User: The target is ribonuclease VapC, with this sequence: MILVDTSIWIDHLRRGDRQLATLLEAGEVVCHPFVIGELACGRLARRRVILELLHALPRTGQAEHDEILMFIEERRLDGGGIGLIDAHILWAAVTQSHELWTRDARLRRIASRLGVAFGKG

The starting minibinder is: SRDIELLEAAGEEVIEIIAESKNFKEALRRSKKLEKSFVEEHAESGEQADQYRARFAFEVGAGQAVVARRRAQ

In silico complex, binder last:
Amino acid sequence: MILVDTSIWIDHLRRGDRQLATLLEAGEVVCHPFVIGELACGRLARRRVILELLHALPRTGQAEHDEILMFIEERRLDGGGIGLIDAHILWAAVTQSHELWTRDARLRRIASRLGVAFGKG
Amino acid sequence: SRDIELLEAAGEEVIEIIAESKNFKEALRRSKKLEKSFVEEHAESGEQADQYRARFAFEVGAGQAVVARRRAQ
């Protein structure tokens, strides 16, 4: 499925995104719990309903803390300019066979190196 | 608040369409028709129309997952 990162969700919620709309309508979107968490930290119009919709979508598994530390080391994610939440998103894409859709150049480059980058970006 | 109520009612209708339809193709066709009518009737700008379309796509994606879970039980 397509794991959609936080920035793309923000654009969709603010002004719409045609690619995301197509993926949603096709049932191809999966959410990471930490992406929902990042959105919840922001200012959401119609917050209650939007969080309910996010929670209703298919959801990825979540790595344990020690799992993510091992993943960062094994895949050499340190020093690449990505944060902990990005590492969790990458872990879910790699271990659960999802493609990651991001517009962040550093995250996309790492996703490509790991073989999980969504082709249309 | 009126905008909120209209969108919530539309979302409930989308879930009912998905649950009632014989297959996903029919559900999507009916949902797109509802979206088009909603946008034509209520959108006052191109930006608002895009926001409504984005919300409807979201409602369809979420509703599919809800109905799929109900059917798996």
């Amino acid at each position: 499925m397509i794991l959609v990162d936080t920035s793309i969700w923000i654009d969709h919620l603010r002004r719409g995104d045609r690619q995301l709309a197509t993926l949603l309508e096709a049932g191809e979107v999966v959410c990471h719990p930490f992406v929902i968490g990042e959105l919840a930290c922001g200012r959401l119009a119609r917050r209650r309903v939007i969080l309910e919709l996010l929670h209703a979508l298919p959801r990825t598994g979540q790595a344990e803390h020690d799992e993510i530390l091992m993943f960062i080391e094994e895949r050499r994610l340190d020093g690449g300019g990505i944060g902990l939440i990005d590492a969790h998103i990458l872990w879910a894409a790699v271990t659960q066979s999802h493609e990651l859709w991001t517009r962040d150049a550093r995250l996309r480059r790492i996703a490509s190196r790991l073989g999980v980058a969504f082709g249309k970006g | 608040s009126r905008d909120i109520e209209l969108l919530e009612a539309a979302g409930e209708e989308v879930i009912e369409i998905i649950a009632e339809s014989k297959n996903f193709k029919e559900a999507l066709r009916r949902s797109k028709k509802l979206e088009k009518s909603f946008v034509e009737e209520h959108a006052e700008s191109g930006e608002q129309a895009d926001q409504y379309r984005a919300r409807f796509a979201f409602e369809v994606g979420a509703g599919q997952a809800v109905v799929a879970r109900r059917r798996a039980q």

Reply: All structures and effects on binding here are predictions, not measurements, and may be mistaken.

User: What do the binder mutations Q51W and F58I do together?

Reply: Predicted affinity decreases, so the start remains the running best. Both sit on the binder's third helix. Gln51 hydrogen-bonds to the backbone of target Arg14, whereas tryptophan rests against target Arg46. Phe58 fills a hydrophobic target patch of Trp9, Leu13, Ile50, Leu53, Leu54 and Leu57, while isoleucine reaches only Trp9, Leu53 and nearby His12. Either mutation could be responsible.

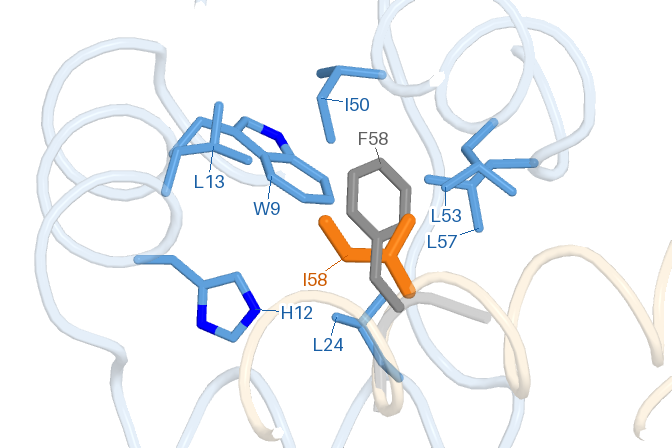
F58I near target Trp9, His12 and Leu53, with the old side chain gray, the new one orange and target residues blue. In every panel, a dashed line is a polar contact in that particular model; the description keeps to bonds found in a majority of the models.

User: What about E59M?

Reply: This mutant scores below the running best. Glutamate and methionine both lie against target Leu53. Elsewhere, binder Arg55 shifts from target Leu53 to Ile50, and binder Glu8 approaches the like-charged target Glu52. These indirect changes may contribute.

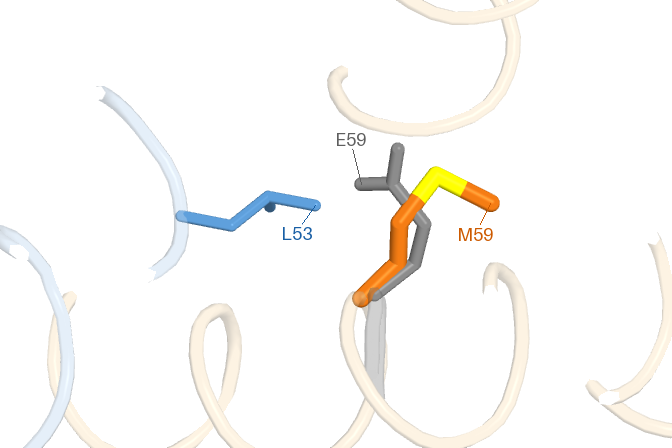
E59M beside target Leu53.

User: And F24H, on the second helix?

Reply: It brings a predicted gain and is carried forward. Phe24 only grazes target Glu25, while histidine settles against target Ala26, and binder Gln64 adds a hydrogen bond to the backbone of target Gly27. A smaller, more polar ring may suit this helix end.

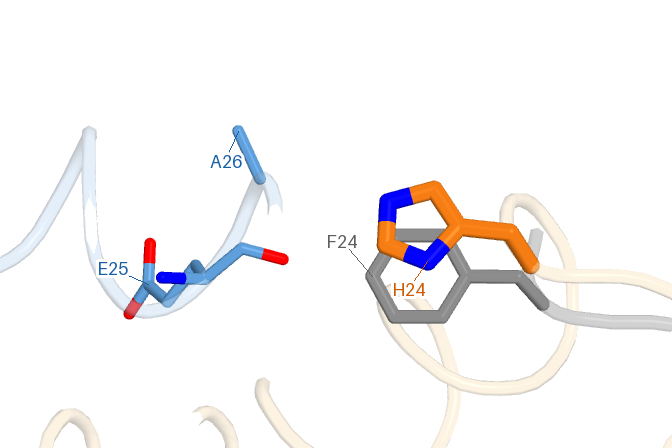
F24H beside target Glu25 and Ala26.

User: How does I4S with A54H fare?

Reply: The pair is expected to reduce affinity and is dropped. On the first helix, serine gives up most of Ile4's contact with target Arg46. On the third, histidine touches target His12 and Gly16 but loses Ala54's backbone hydrogen bond to His12. Binder Gln51 also loses its bond to target Arg14. The two mutations' effects cannot be separated here.

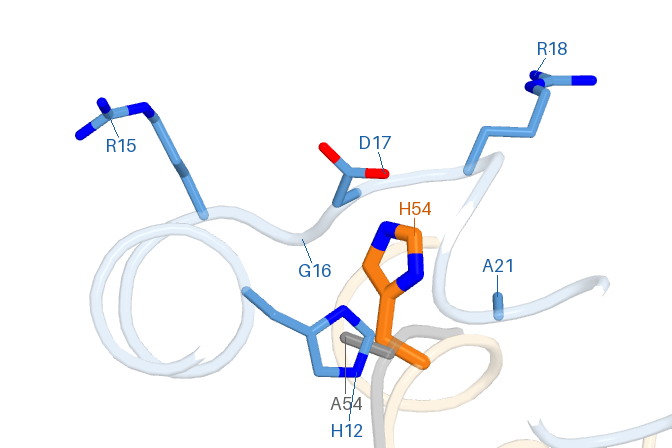
A54H near target His12, Arg15 and Gly16.

User: What happens with F58L?

Reply: Predicted affinity increases, making this the running best. Leucine keeps target Trp9, Leu53 and Leu57 but loses phenylalanine's contacts with Leu13, Ile50 and Leu54. The contacts alone do not explain the gain, though leucine may fit the patch with less strain than a rigid ring.

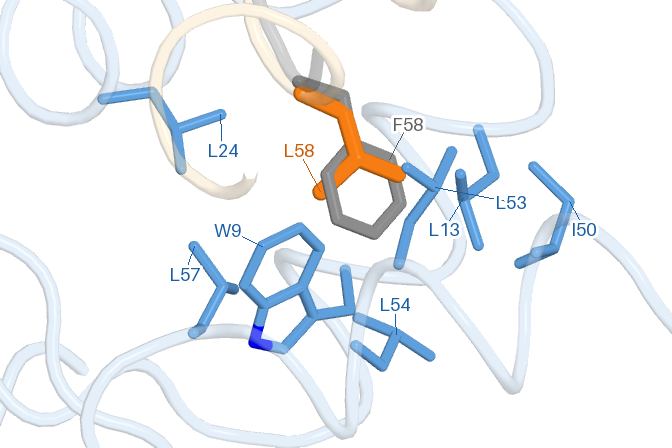
F58L among target Trp9, Leu53 and Leu57.

User: And A54I?

Reply: The predicted loss is large, so alanine stays. Isoleucine touches target His12, Arg15 and Gly16, but the backbone hydrogen bond to His12 disappears, as it does with histidine. Binder Ile4 and Ala57 also lose contact with target Arg46 and Leu24, respectively. Bulk here probably keeps the helix from seating closely.

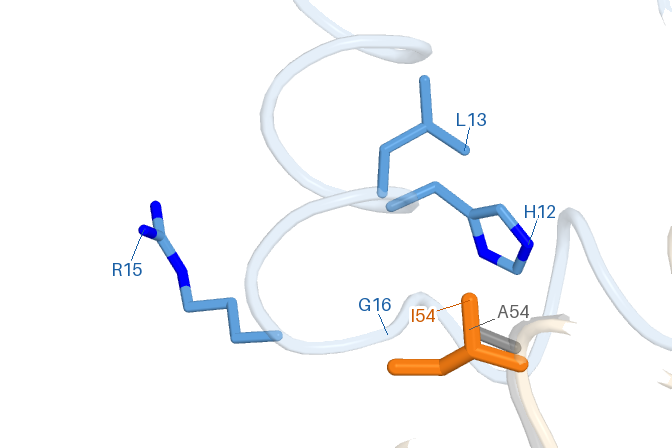
A54I near target His12, Arg15 and Gly16.

User: What does E59L do?

Reply: Predicted affinity is about the same, and the running best stands. Leucine meets target Leu53 just as glutamate does. Binder Ile4 gains contact with target Val49 while binder Arg55 leaves Leu53, so small shifts may cancel.

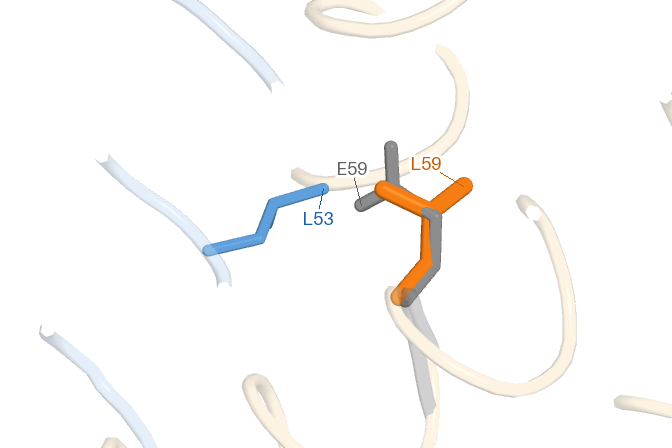
E59L beside target Leu53.

User: How about L58V?

Reply: It scores below the running best, so leucine stays. Valine retains target Trp9 and Leu53 but no longer reaches Leu57. It is probably too short, and branching next to the backbone may fit poorly, which would also agree with the mutant containing F58I.

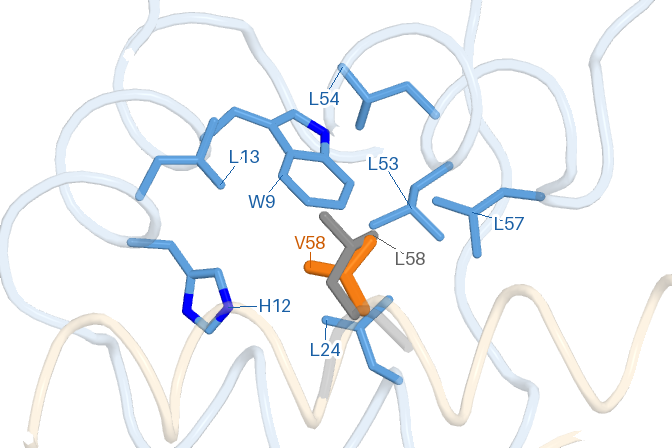
L58V near target Trp9, Leu53 and Leu57.

User: What about reversing a charge with K32E?

Reply: Predicted affinity decreases, and lysine is retained. Lys32, on the binder's second helix, forms a salt bridge with target Glu25. Glutamate puts two negative charges together, probably turning attraction into repulsion.

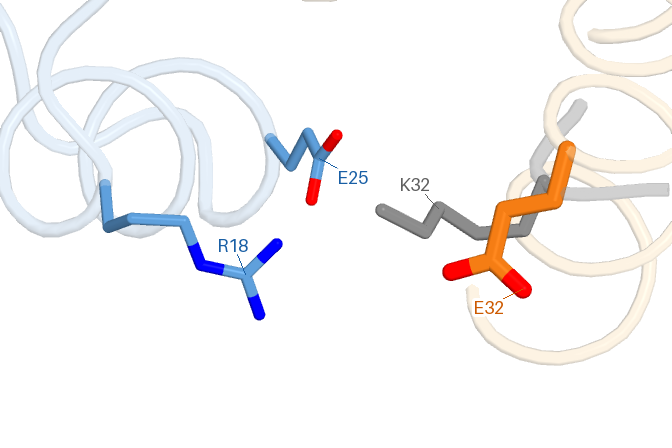
K32E with target Arg18 and Glu25.

User: What do R55I and E59M do together?

Reply: They are expected to enhance affinity, and both join the running best. Binder Arg55 touches target Leu53, whereas isoleucine meets Ile50, and methionine keeps Glu59's contact with Leu53. The binder's first helix gains contacts with target Arg46 and Val49, although binder Gln64 loses its bond to target Gly27.

Two nonpolar side chains plausibly suit this hydrophobic surface better than two charged ones. E59M alone is a predicted loss in the starting design, but without R55I alone it is unclear whether the gain needs both.

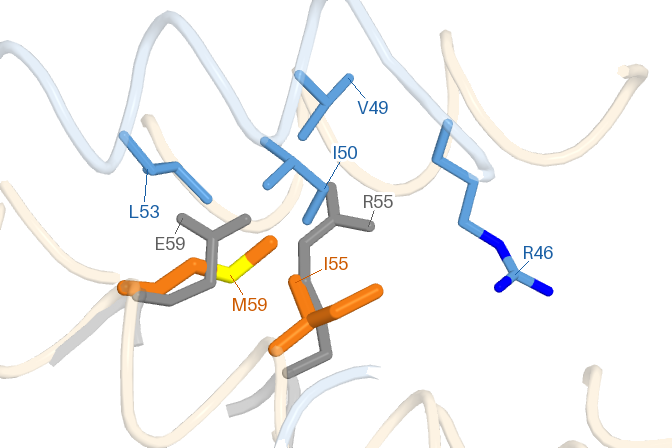
R55I and E59M near target Arg46, Val49, Ile50 and Leu53.

User: And Q64L, further along the third helix?

Reply: This mutant scores about level with the running best and is not kept. Glutamine hydrogen-bonds to the backbone of target Leu24 and Glu25, while leucine merely brushes the stretch from Leu24 to Gly27. Those bonds may add little, perhaps because water can replace them.

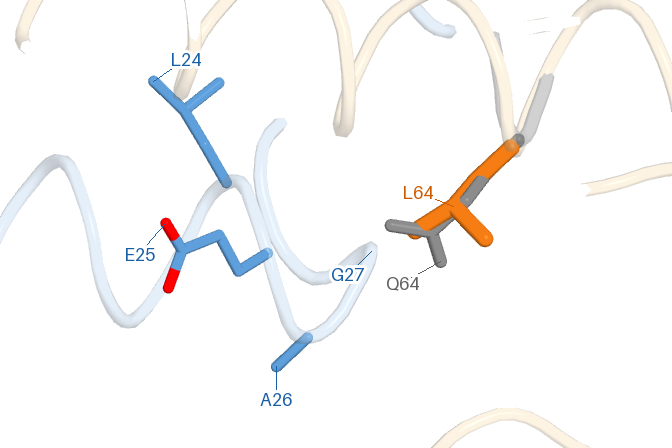
Q64L beside target Leu24, Glu25, Ala26 and Gly27.

User: What does Q51E change?

Reply: Predicted affinity hardly moves, so glutamine stays. In the running best it hydrogen-bonds to target Arg46 and the backbone of Arg14. Glutamate exchanges these bonds for a salt bridge with Arg46, apparently an even trade.

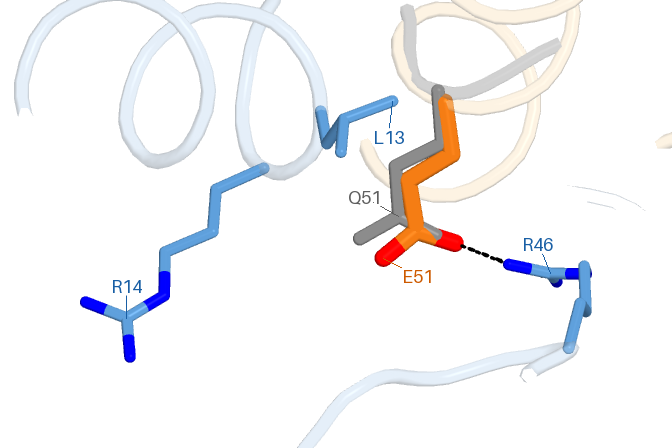
Q51E near target Arg14 and Arg46.

User: How does V60H fare?

Reply: There is no clear predicted change, and valine remains. Both side chains lean against target Glu25, and the ring finds no additional partner.

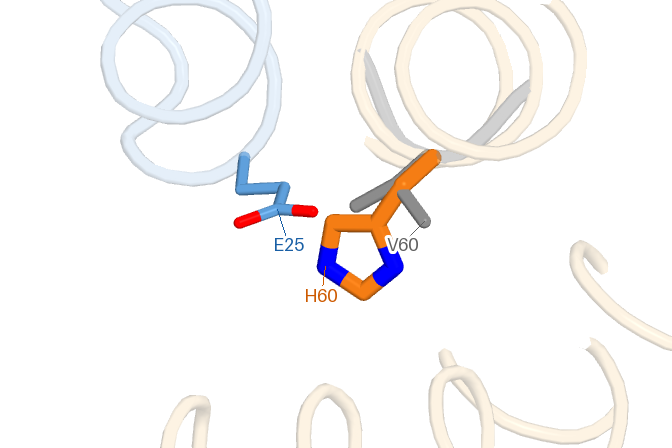
V60H beside target Glu25.

User: And D50Y?

Reply: The predicted effect is neutral, so aspartate stays. Either side chain lies against target Arg15, suggesting that this contact depends little on a negative charge.

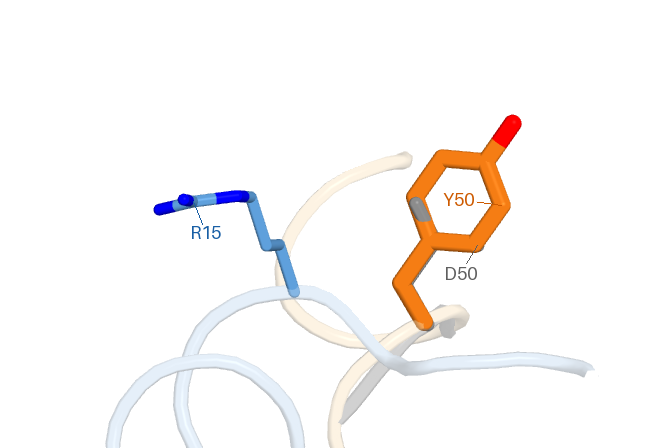
D50Y beside target Arg15.

User: What about Q48K?

Reply: It roughly ties with the running best and is set aside. Glutamine only skims target Arg46, and lysine places a like charge nearby. A flexible side chain at the rim may be able to ease that repulsion.

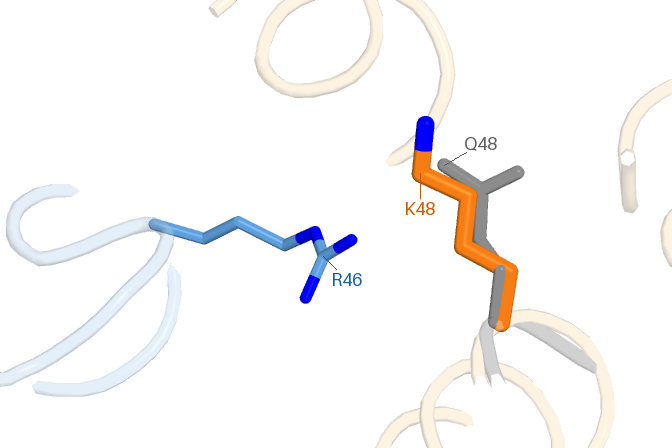
Q48K near target Arg46.

User: What happens with E8Q, on the first helix?

Reply: Predicted affinity is essentially unchanged, so glutamate stays. Glutamine keeps the contact with target Val49 and removes a negative charge near target Glu52, which suggests that any repulsion there is weak.

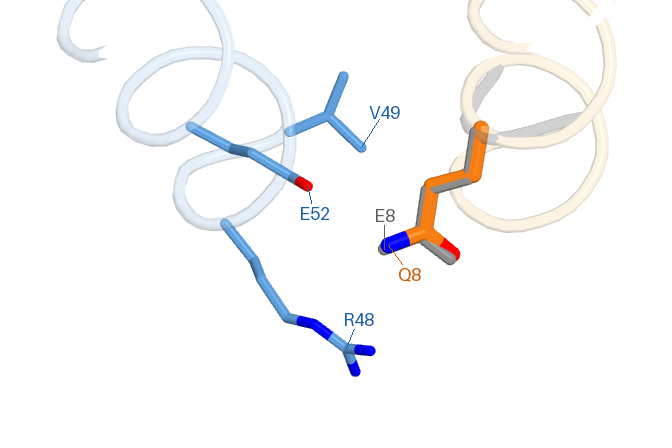
E8Q near target Val49 and Glu52.

User: Which design is best overall?

Reply: The one carrying F24H, R55I, F58L and E59M, which scores far above the start and has a confidently predicted interface.

Its sequence is: SRDIELLEAAGEEVIEIIAESKNHKEALRRSKKLEKSFVEEHAESGEQADQYRAIFALMVGAGQAVVARRRAQ

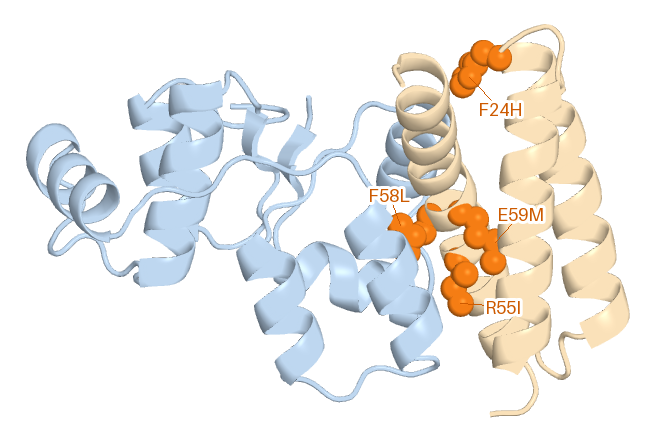
The whole complex, with the target pale blue, the binder pale orange and side chains that differ from the start as orange spheres.

User: What does this target want from a binder?

Reply: The predictions favor a closely seated third helix that covers the target's hydrophobic patch around Trp9, Ile50, Leu53 and Leu57. At binder position 58, they prefer leucine to phenylalanine or valine. Binder Ile55 and Met59 are favored as a pair, while a nonpolar residue at 59 alone brings no predicted gain. Position 54 does best as a small alanine, with its backbone hydrogen bond to target His12.

On the second helix, the predictions favor histidine at 24 and a positive lysine at 32, both near target Glu25. The first helix lies along target Arg46 and Val49, though its contribution is not isolated. Binder positions 8, 48, 50, 51, 60 and 64 each tolerate the single mutation tried. The changes the predictions argue against are bulk at 54, a short branched side chain at 58 and a negative charge at 32.